Biochemist: The target is subunit F of a bacterial V-type ATP synthase: MFNIAIIGDKDTIWPFKAFGFAVYPLKDINDANEMLKGMLNKNYSIIFVTEDVFKQCEQQIQEIQSLPLPAIVILPNNQGSQGIGQGRLQQILRRAVGSEIGQGT

The starting nanobody, numbered sequentially along its chain: QVQLVESGGGSVQAGGSLRLSCAASGNTSSIYSMGWFRQGPGKEREGVASIWLSGGSTYYTDSVKGRFTISQDNAKNTIYLQMNSLKPEDTAMYFCAGGPVFIVGNYDPGLYDYWGRGTQVTVSS

A model of the two together, with the target as the first chain:
């Protein structure tokens, strides 16, 4: 629906299909660079990435960071002592959708 | 609740240096990243540099790479922007921002929760 995508582990990202995001689940973090490369060809304005995807893909992300799109947004993981809850993650993503729509109008 | 306070702005000749500081106080547990934006005369606010507080990764806009360095002191909830080789085009109000995500690329201010009042940097030729 909107040109917003999210890539990461299925358990973290799958619920956001209901928000209209293009959802890119990974089974193997070693596939992250190839998957992100394909996503960059699809004209997304925002790509949300989980922390482990960012660490795996940091060189690729740095190579495209000067482009006007997409913005790469790194999400806190939702596991362990440093994680955020799924509810807060939903709030962050809703704000990104709302901000994109508000700026577009 | 959360307060961001910038300091270190001022006037300097081209080629000079300044170091900005931004201290976060209050309930800072929701701050995942911090960064610097700037707004020059007649220009839109633009992202300058940002840092992922827990992970240490940084991002810089192209016009400042190699000249500016963002750093942090996690014990003090403070970030710094070391600005070297300053140019007149760096003249702007510099704002500290904090938010729940780390953003690389074309910054969206709407994803930042907390903003400082700004500190002026003026670079004369």
């Amino acid at each position: 629906m909107f040109n917003i995508a999210i890539i990461g582990d299925k358990d973290t990202i799958w619920p956001f299909k209901a928000f209209g995001f293009a959802v890119y689940p990974l089974k193997d973090i070693n596939d992250a660079n190839e998957m992100l490369k394909g996503m960059l060809n699809k004209n997304y304005s925002i790509i949300f990435v989980t922390e482990d995807v960012f660490k795996q893909c940091e060189q690729q992300i740095q190579e495209i960071q000067s482009l006007p799109l997409p913005a790469i947004v790194i999400l806190p993981n939702n596991q362990g002592s440093q994680g955020i809850g799924q509810g807060r993650l939903q709030q962050i993503l809703r704000r990104a959708v709302g901000s994109e729509i508000g700026q577009g109008t | 609740q959360v307060q961001l306070v910038e300091s270190g702005g001022g006037s300097v000749q081209a080629g000079g240096s300044l170091r900005l500081s931004c201290a976060a106080s209050g309930n800072t547990s929701s701050i995942y990243s911090m960064g610097w934006f700037r707004q020059g005369p007649g220009k839109e606010r633009e992202g300058v540099a940002s840092i992922w507080l827990s992970g240490g990764s940084t991002y810089y806009t192209d016009s400042v790479k190699g000249r500016f360095t963002i750093s942090q002191d996690n014990a003090k909830n403070t970030i710094y922007l070391q600005m070297n080789s300053l140019k007149p085009e760096d003249t702007a109000m510099y704002f500290c921002a904090g938010g729940p995500v780390f953003i690389v690329g074309n910054y969206d201010p709407g994803l930042y929760d907390y903003w400082g009042r700004g500190t002026q940097v003026t670079v004369s030729s």

Structural biologist: Every structure and effect on binding here is a computational prediction, not a measurement.

Biochemist: Are the binder swaps D108I and G110D, in CDR3, expected to increase affinity?

Structural biologist: Yes, an increase is expected, and this becomes the template. Position 108 trades hydrogen bonds to target S99 and Q103 for hydrophobic contact with I46. D110 keeps the backbone hydrogen bond to target R95 and adds contact with G104. Either swap could be responsible.

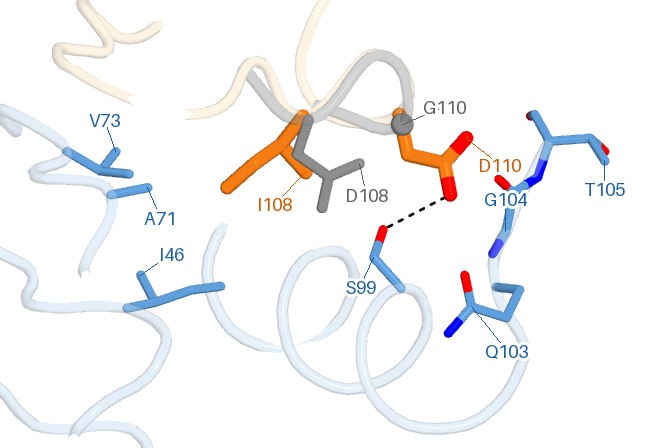
D108I and G110D near target I46, S99, Q103 and G104, with old side chains gray, new ones orange and target residues blue. Only one of the repeated predictions is pictured each time, with dashes for its possible hydrogen bonds; the description keeps to bonds found in a majority of the models.

Biochemist: What is the expected effect of Y32T in CDR1 with F102Y in CDR3?

Structural biologist: They are expected to diminish binding. Y32 hydrogen-bonds to target E51 and rests against P76, whereas the short threonine only grazes P76. Y102 keeps phenylalanine's contacts, so the visible loss is at 32.

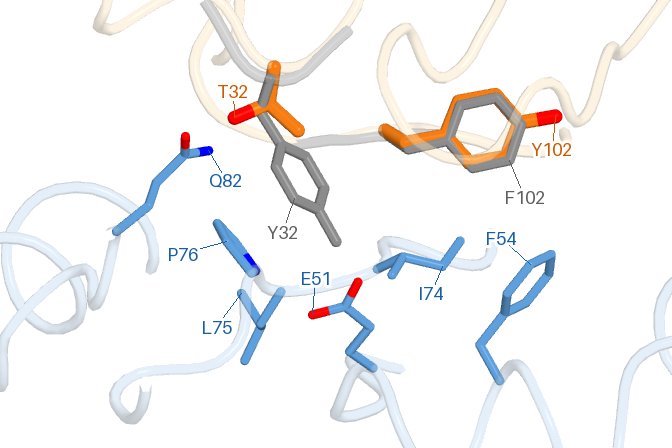
Y32T and F102Y with target E51, F54, I74 and P76.

Biochemist: Does F102Y with G105T compromise recognition?

Structural biologist: Yes, predicted recognition suffers. Y102 still meets target F54 and I74, while T105 adds packing and hydrogen bonds to the target backbone at P70 and I72. These contacts don't explain the decline.

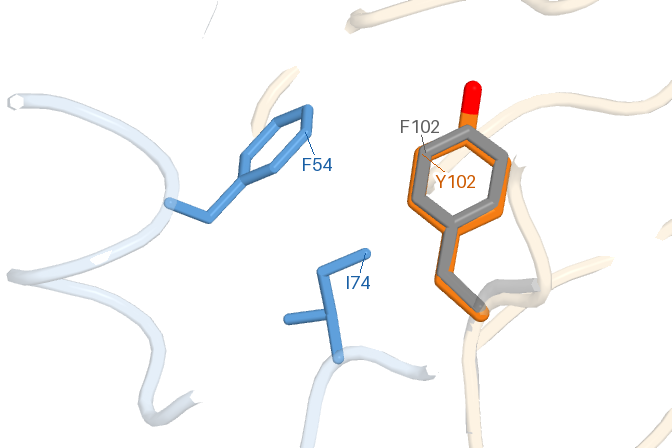
F102Y beside target F54 and I74.

Biochemist: Any binding penalty from Y32V with L111V?

Structural biologist: Yes, a penalty is predicted. V32 touches target P76 but cannot hydrogen-bond to E51. In CDR3, V111 stays against target R95 and exchanges V73 for A96. Shortening either side chain may cost useful reach.

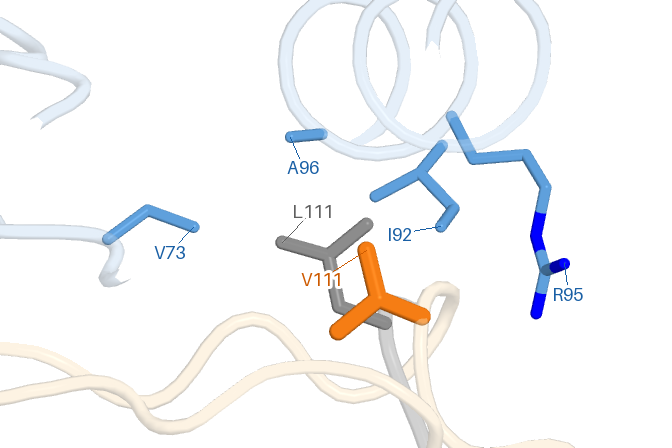
L111V among target V73, I92, R95 and A96.

Biochemist: Do W52Y and G55L, in CDR2, leave binding intact?

Structural biologist: Yes, and they improve it in the prediction, so both join the template. Y52 hydrogen-bonds to target E51, as Y32 stops doing so, and reaches I74. Where glycine had no steady contact, L55 covers target E51, F54 and K55, the tryptophan's former patch. The pair seems to divide the work.

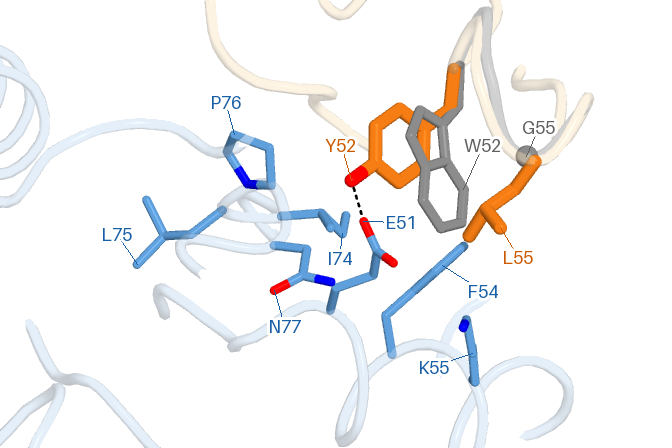
W52Y and G55L with target E51, F54, K55 and I74.

Biochemist: Is Y52F with V101Y bad news for binding?

Structural biologist: Yes, predicted binding suffers badly. F52 lacks the hydroxyl that bonded to target E51. In CDR3, Y101 reaches target L75 and I84 but leaves I92, and binder P100 loses R88 and I92. The larger ring may displace the loop.

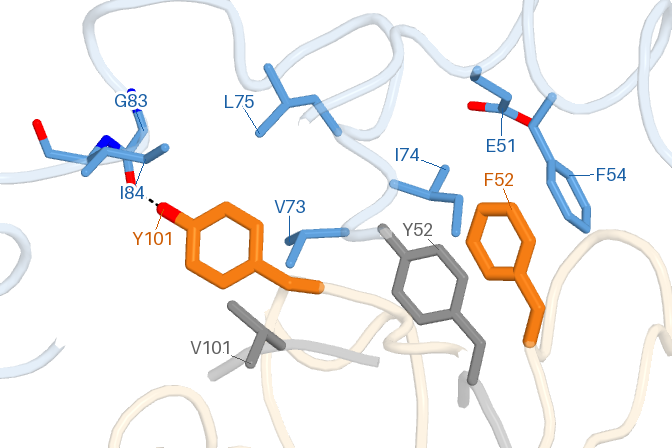
Y52F and V101Y with target E51, V73, L75 and I84.

Biochemist: Should Y32N with Y52W increase affinity?

Structural biologist: No, a decrease is expected. N32 gives up packing on target I84 and a hydrogen bond to Q82's backbone, and scarcely reaches P76. W52 touches target E51 without hydrogen-bonding to it.

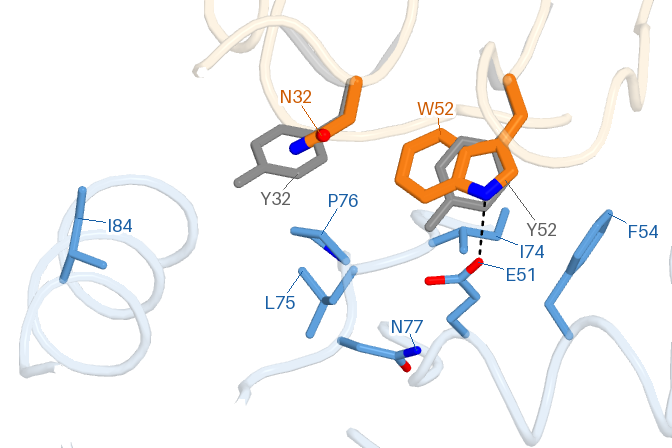
Y32N and Y52W near target E51, P76 and I84.

Biochemist: Briefly, what should Y52F with N106D do?

Structural biologist: Diminish binding, according to the prediction. The bond from 52 to target E51 goes again. In CDR3, N106 donates a hydrogen bond to the target backbone at P68, which a charged aspartate side chain cannot do.

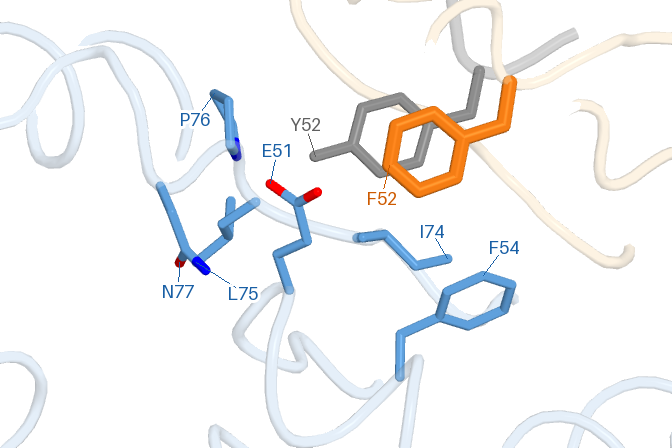
Y52F beside target E51, F54 and I74.

Biochemist: Do the CDR3 swaps F102I and V104F compromise recognition?

Structural biologist: Yes, severely in the model. Both positions keep their backbone hydrogen bonds to the target strand, at I74 and I72, but I102 loses target F54. F104 adds contact with target Q62 and I72, so more contact need not mean a better fit.

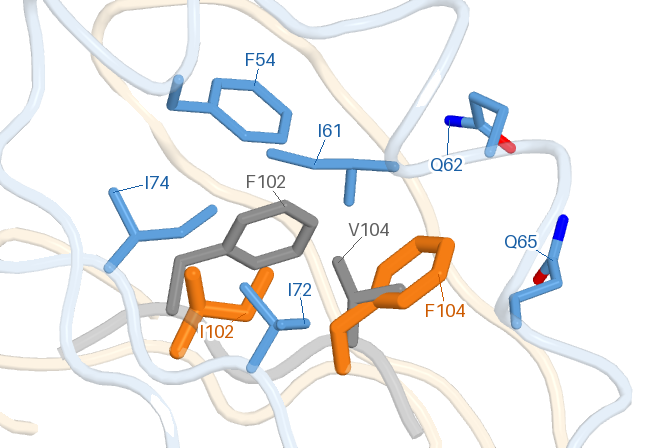
F102I and V104F with target F54, Q62, I72 and I74.

Biochemist: Any penalty from S57V in CDR2 with D113Q in CDR3?

Structural biologist: Yes, a large predicted one. Valine keeps target F54 but cannot make serine's hydrogen bond to E58. Neutral glutamine forfeits the salt bridges to target R88 and R95. Both losses plausibly matter.

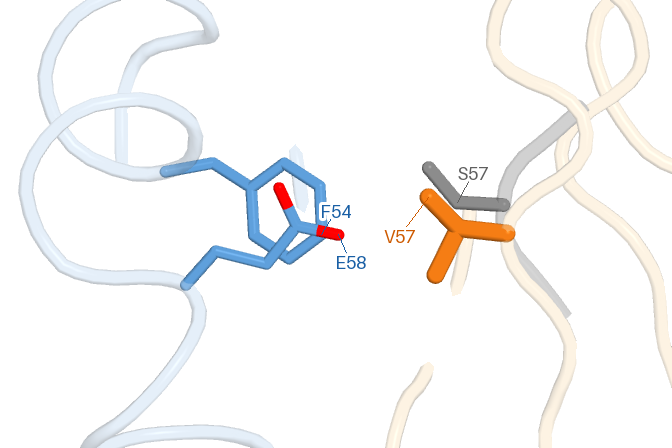
S57V next to target F54 and E58.

Biochemist: Does L55I with S57R leave binding intact?

Structural biologist: No, it is predicted to impair binding. R57 forms a salt bridge with target E58, but I55 has no steady contact. Branching nearer the backbone may keep isoleucine off the patch leucine covers.

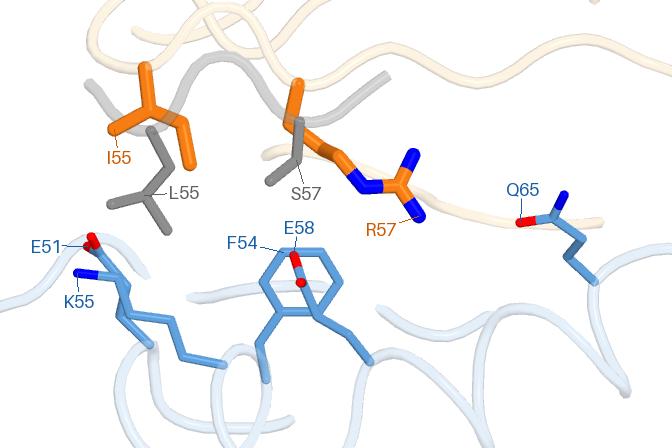
L55I and S57R with target E51, F54, K55 and E58.

Biochemist: Is S57K with V101W bad news?

Structural biologist: Yes, modelled binding falls sharply. K57 pairs with target E58, and W101 reaches a broad hydrophobic patch including F48, L75 and L89. Yet binder P100 loses target R88 and I92, as with Y101, again suggesting that bulk disturbs the loop.

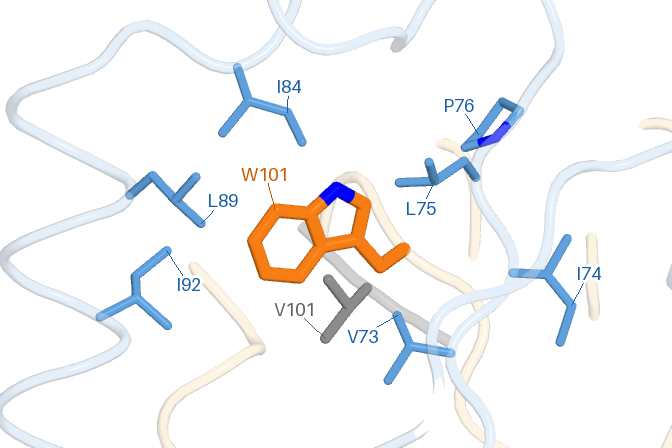
V101W among target V73, L75, I84, L89 and I92.

Biochemist: Are N106R and Y107F expected to raise affinity?

Structural biologist: Yes, a rise is expected, and the template takes both. R106 keeps the hydrogen bond to target P68's backbone, lies against A71 and adds a salt bridge to E100. Neither residue at 107 makes steady contact, so arginine is the likelier cause, though it isn't tested alone. Binder P100 loses target R88 and I92 here too, so that loss isn't decisive by itself.

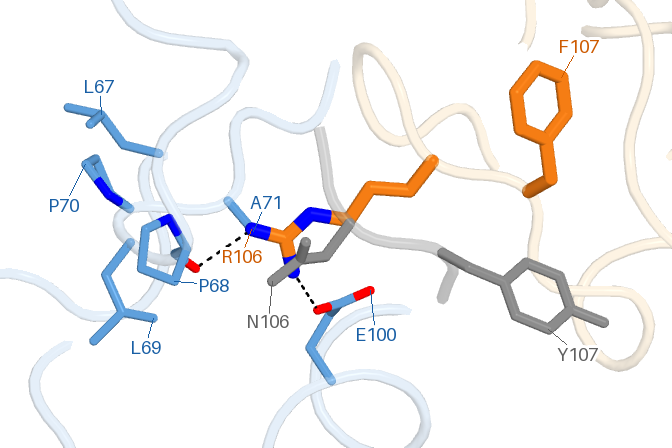
N106R and Y107F near target P68, A71 and E100.

Biochemist: On this template, what is the expected effect of Y32N with Y52W?

Structural biologist: They are expected to diminish binding again. This time W52 does hydrogen-bond to target E51, so that bond cannot be the whole story. N32's loss of target I84 is common to both attempts.

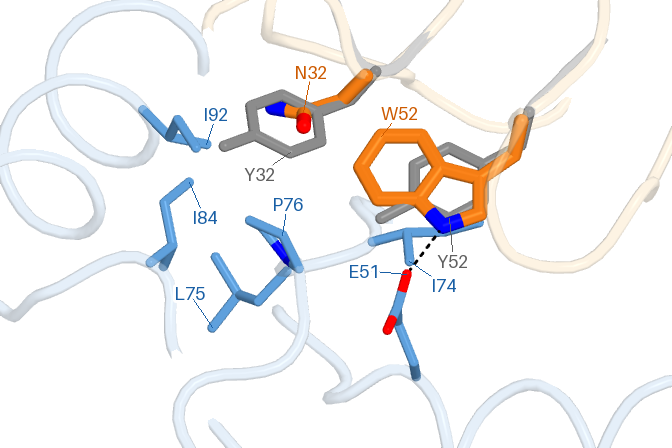
Y32N and Y52W with target E51, I74, P76 and I84.

Biochemist: Does S57E with D110G compromise recognition?

Structural biologist: Yes, predicted recognition drops steeply. E57 puts a negative charge beside target E58, probably causing repulsion. G110 loses the backbone hydrogen bond to target R95, although glycine made it in the starting design.

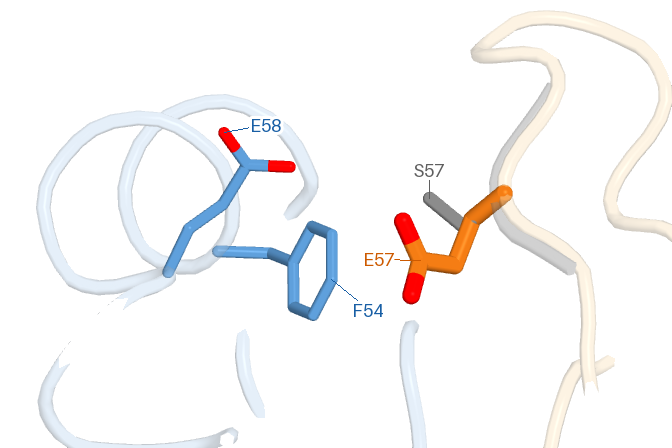
S57E beside target F54 and E58.

Biochemist: Any penalty from L55N with S57N?

Structural biologist: Yes, a heavy one is predicted, and the binder shifts on the target. N57 hydrogen-bonds to target E58, but polar N55 gives up leucine's packing on E51, F54 and K55, which may help hold CDR2 in place.

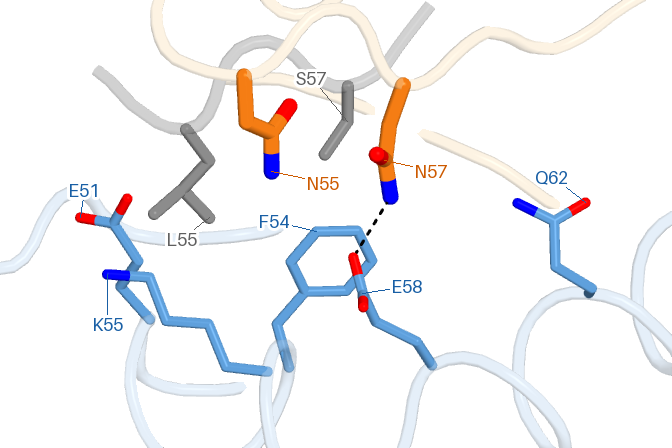
L55N and S57N with target E51, F54, K55 and E58.

Biochemist: Does Y32H with V101A leave binding intact?

Structural biologist: No, modelled binding is greatly impaired. H32 keeps target P76 but loses I84. Alanine seems too small to replace valine against target I92 and A96, and the salt bridge from binder R106 to target E100 also disappears.

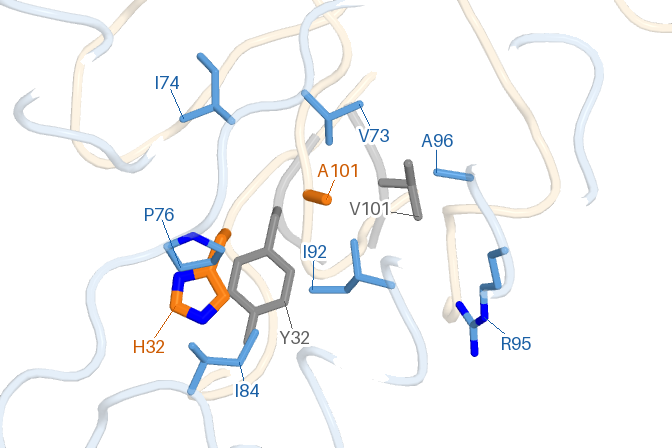
Y32H and V101A with target P76, I84, I92 and A96.

Biochemist: Which design is best overall?

Structural biologist: The template carrying W52Y, G55L, N106R, Y107F, D108I and G110D. Its interface is confidently modelled, and it is predicted to bind far better than the start: QVQLVESGGGSVQAGGSLRLSCAASGNTSSIYSMGWFRQGPGKEREGVASIYLSLGSTYYTDSVKGRFTISQDNAKNTIYLQMNSLKPEDTAMYFCAGGPVFIVGRFIPDLYDYWGRGTQVTVSS

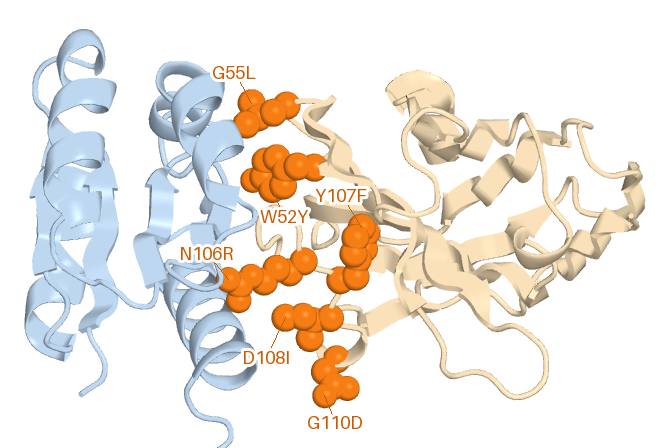
The final complex, with the target pale blue, the binder pale orange and side chains that differ from the start as orange spheres.

Biochemist: What does this target want from a binder?

Structural biologist: Swaps come in pairs, so individual preferences are inferred. The predictions favor a CDR3 whose backbone pairs with target I74 and I72 through F102 and V104, with a medium hydrophobic residue at 101. They favor complementary charges: binder R106 facing target E100, and binder D113 facing target R95. Binder I108, D110 and L111 line the target helix around R95 and S99.

In the other loops, they favor tyrosine at 32 against target P76 and I84, tyrosine at 52 bonding to target E51, leucine at 55 over target F54 and K55, and a small serine at 57.

They argue against shrinking 32, aromatics or alanine at 101, replacing F102 or L55, neutralizing 113, and placing an acid beside target E58. Added contacts often fail to pay when existing ones are lost.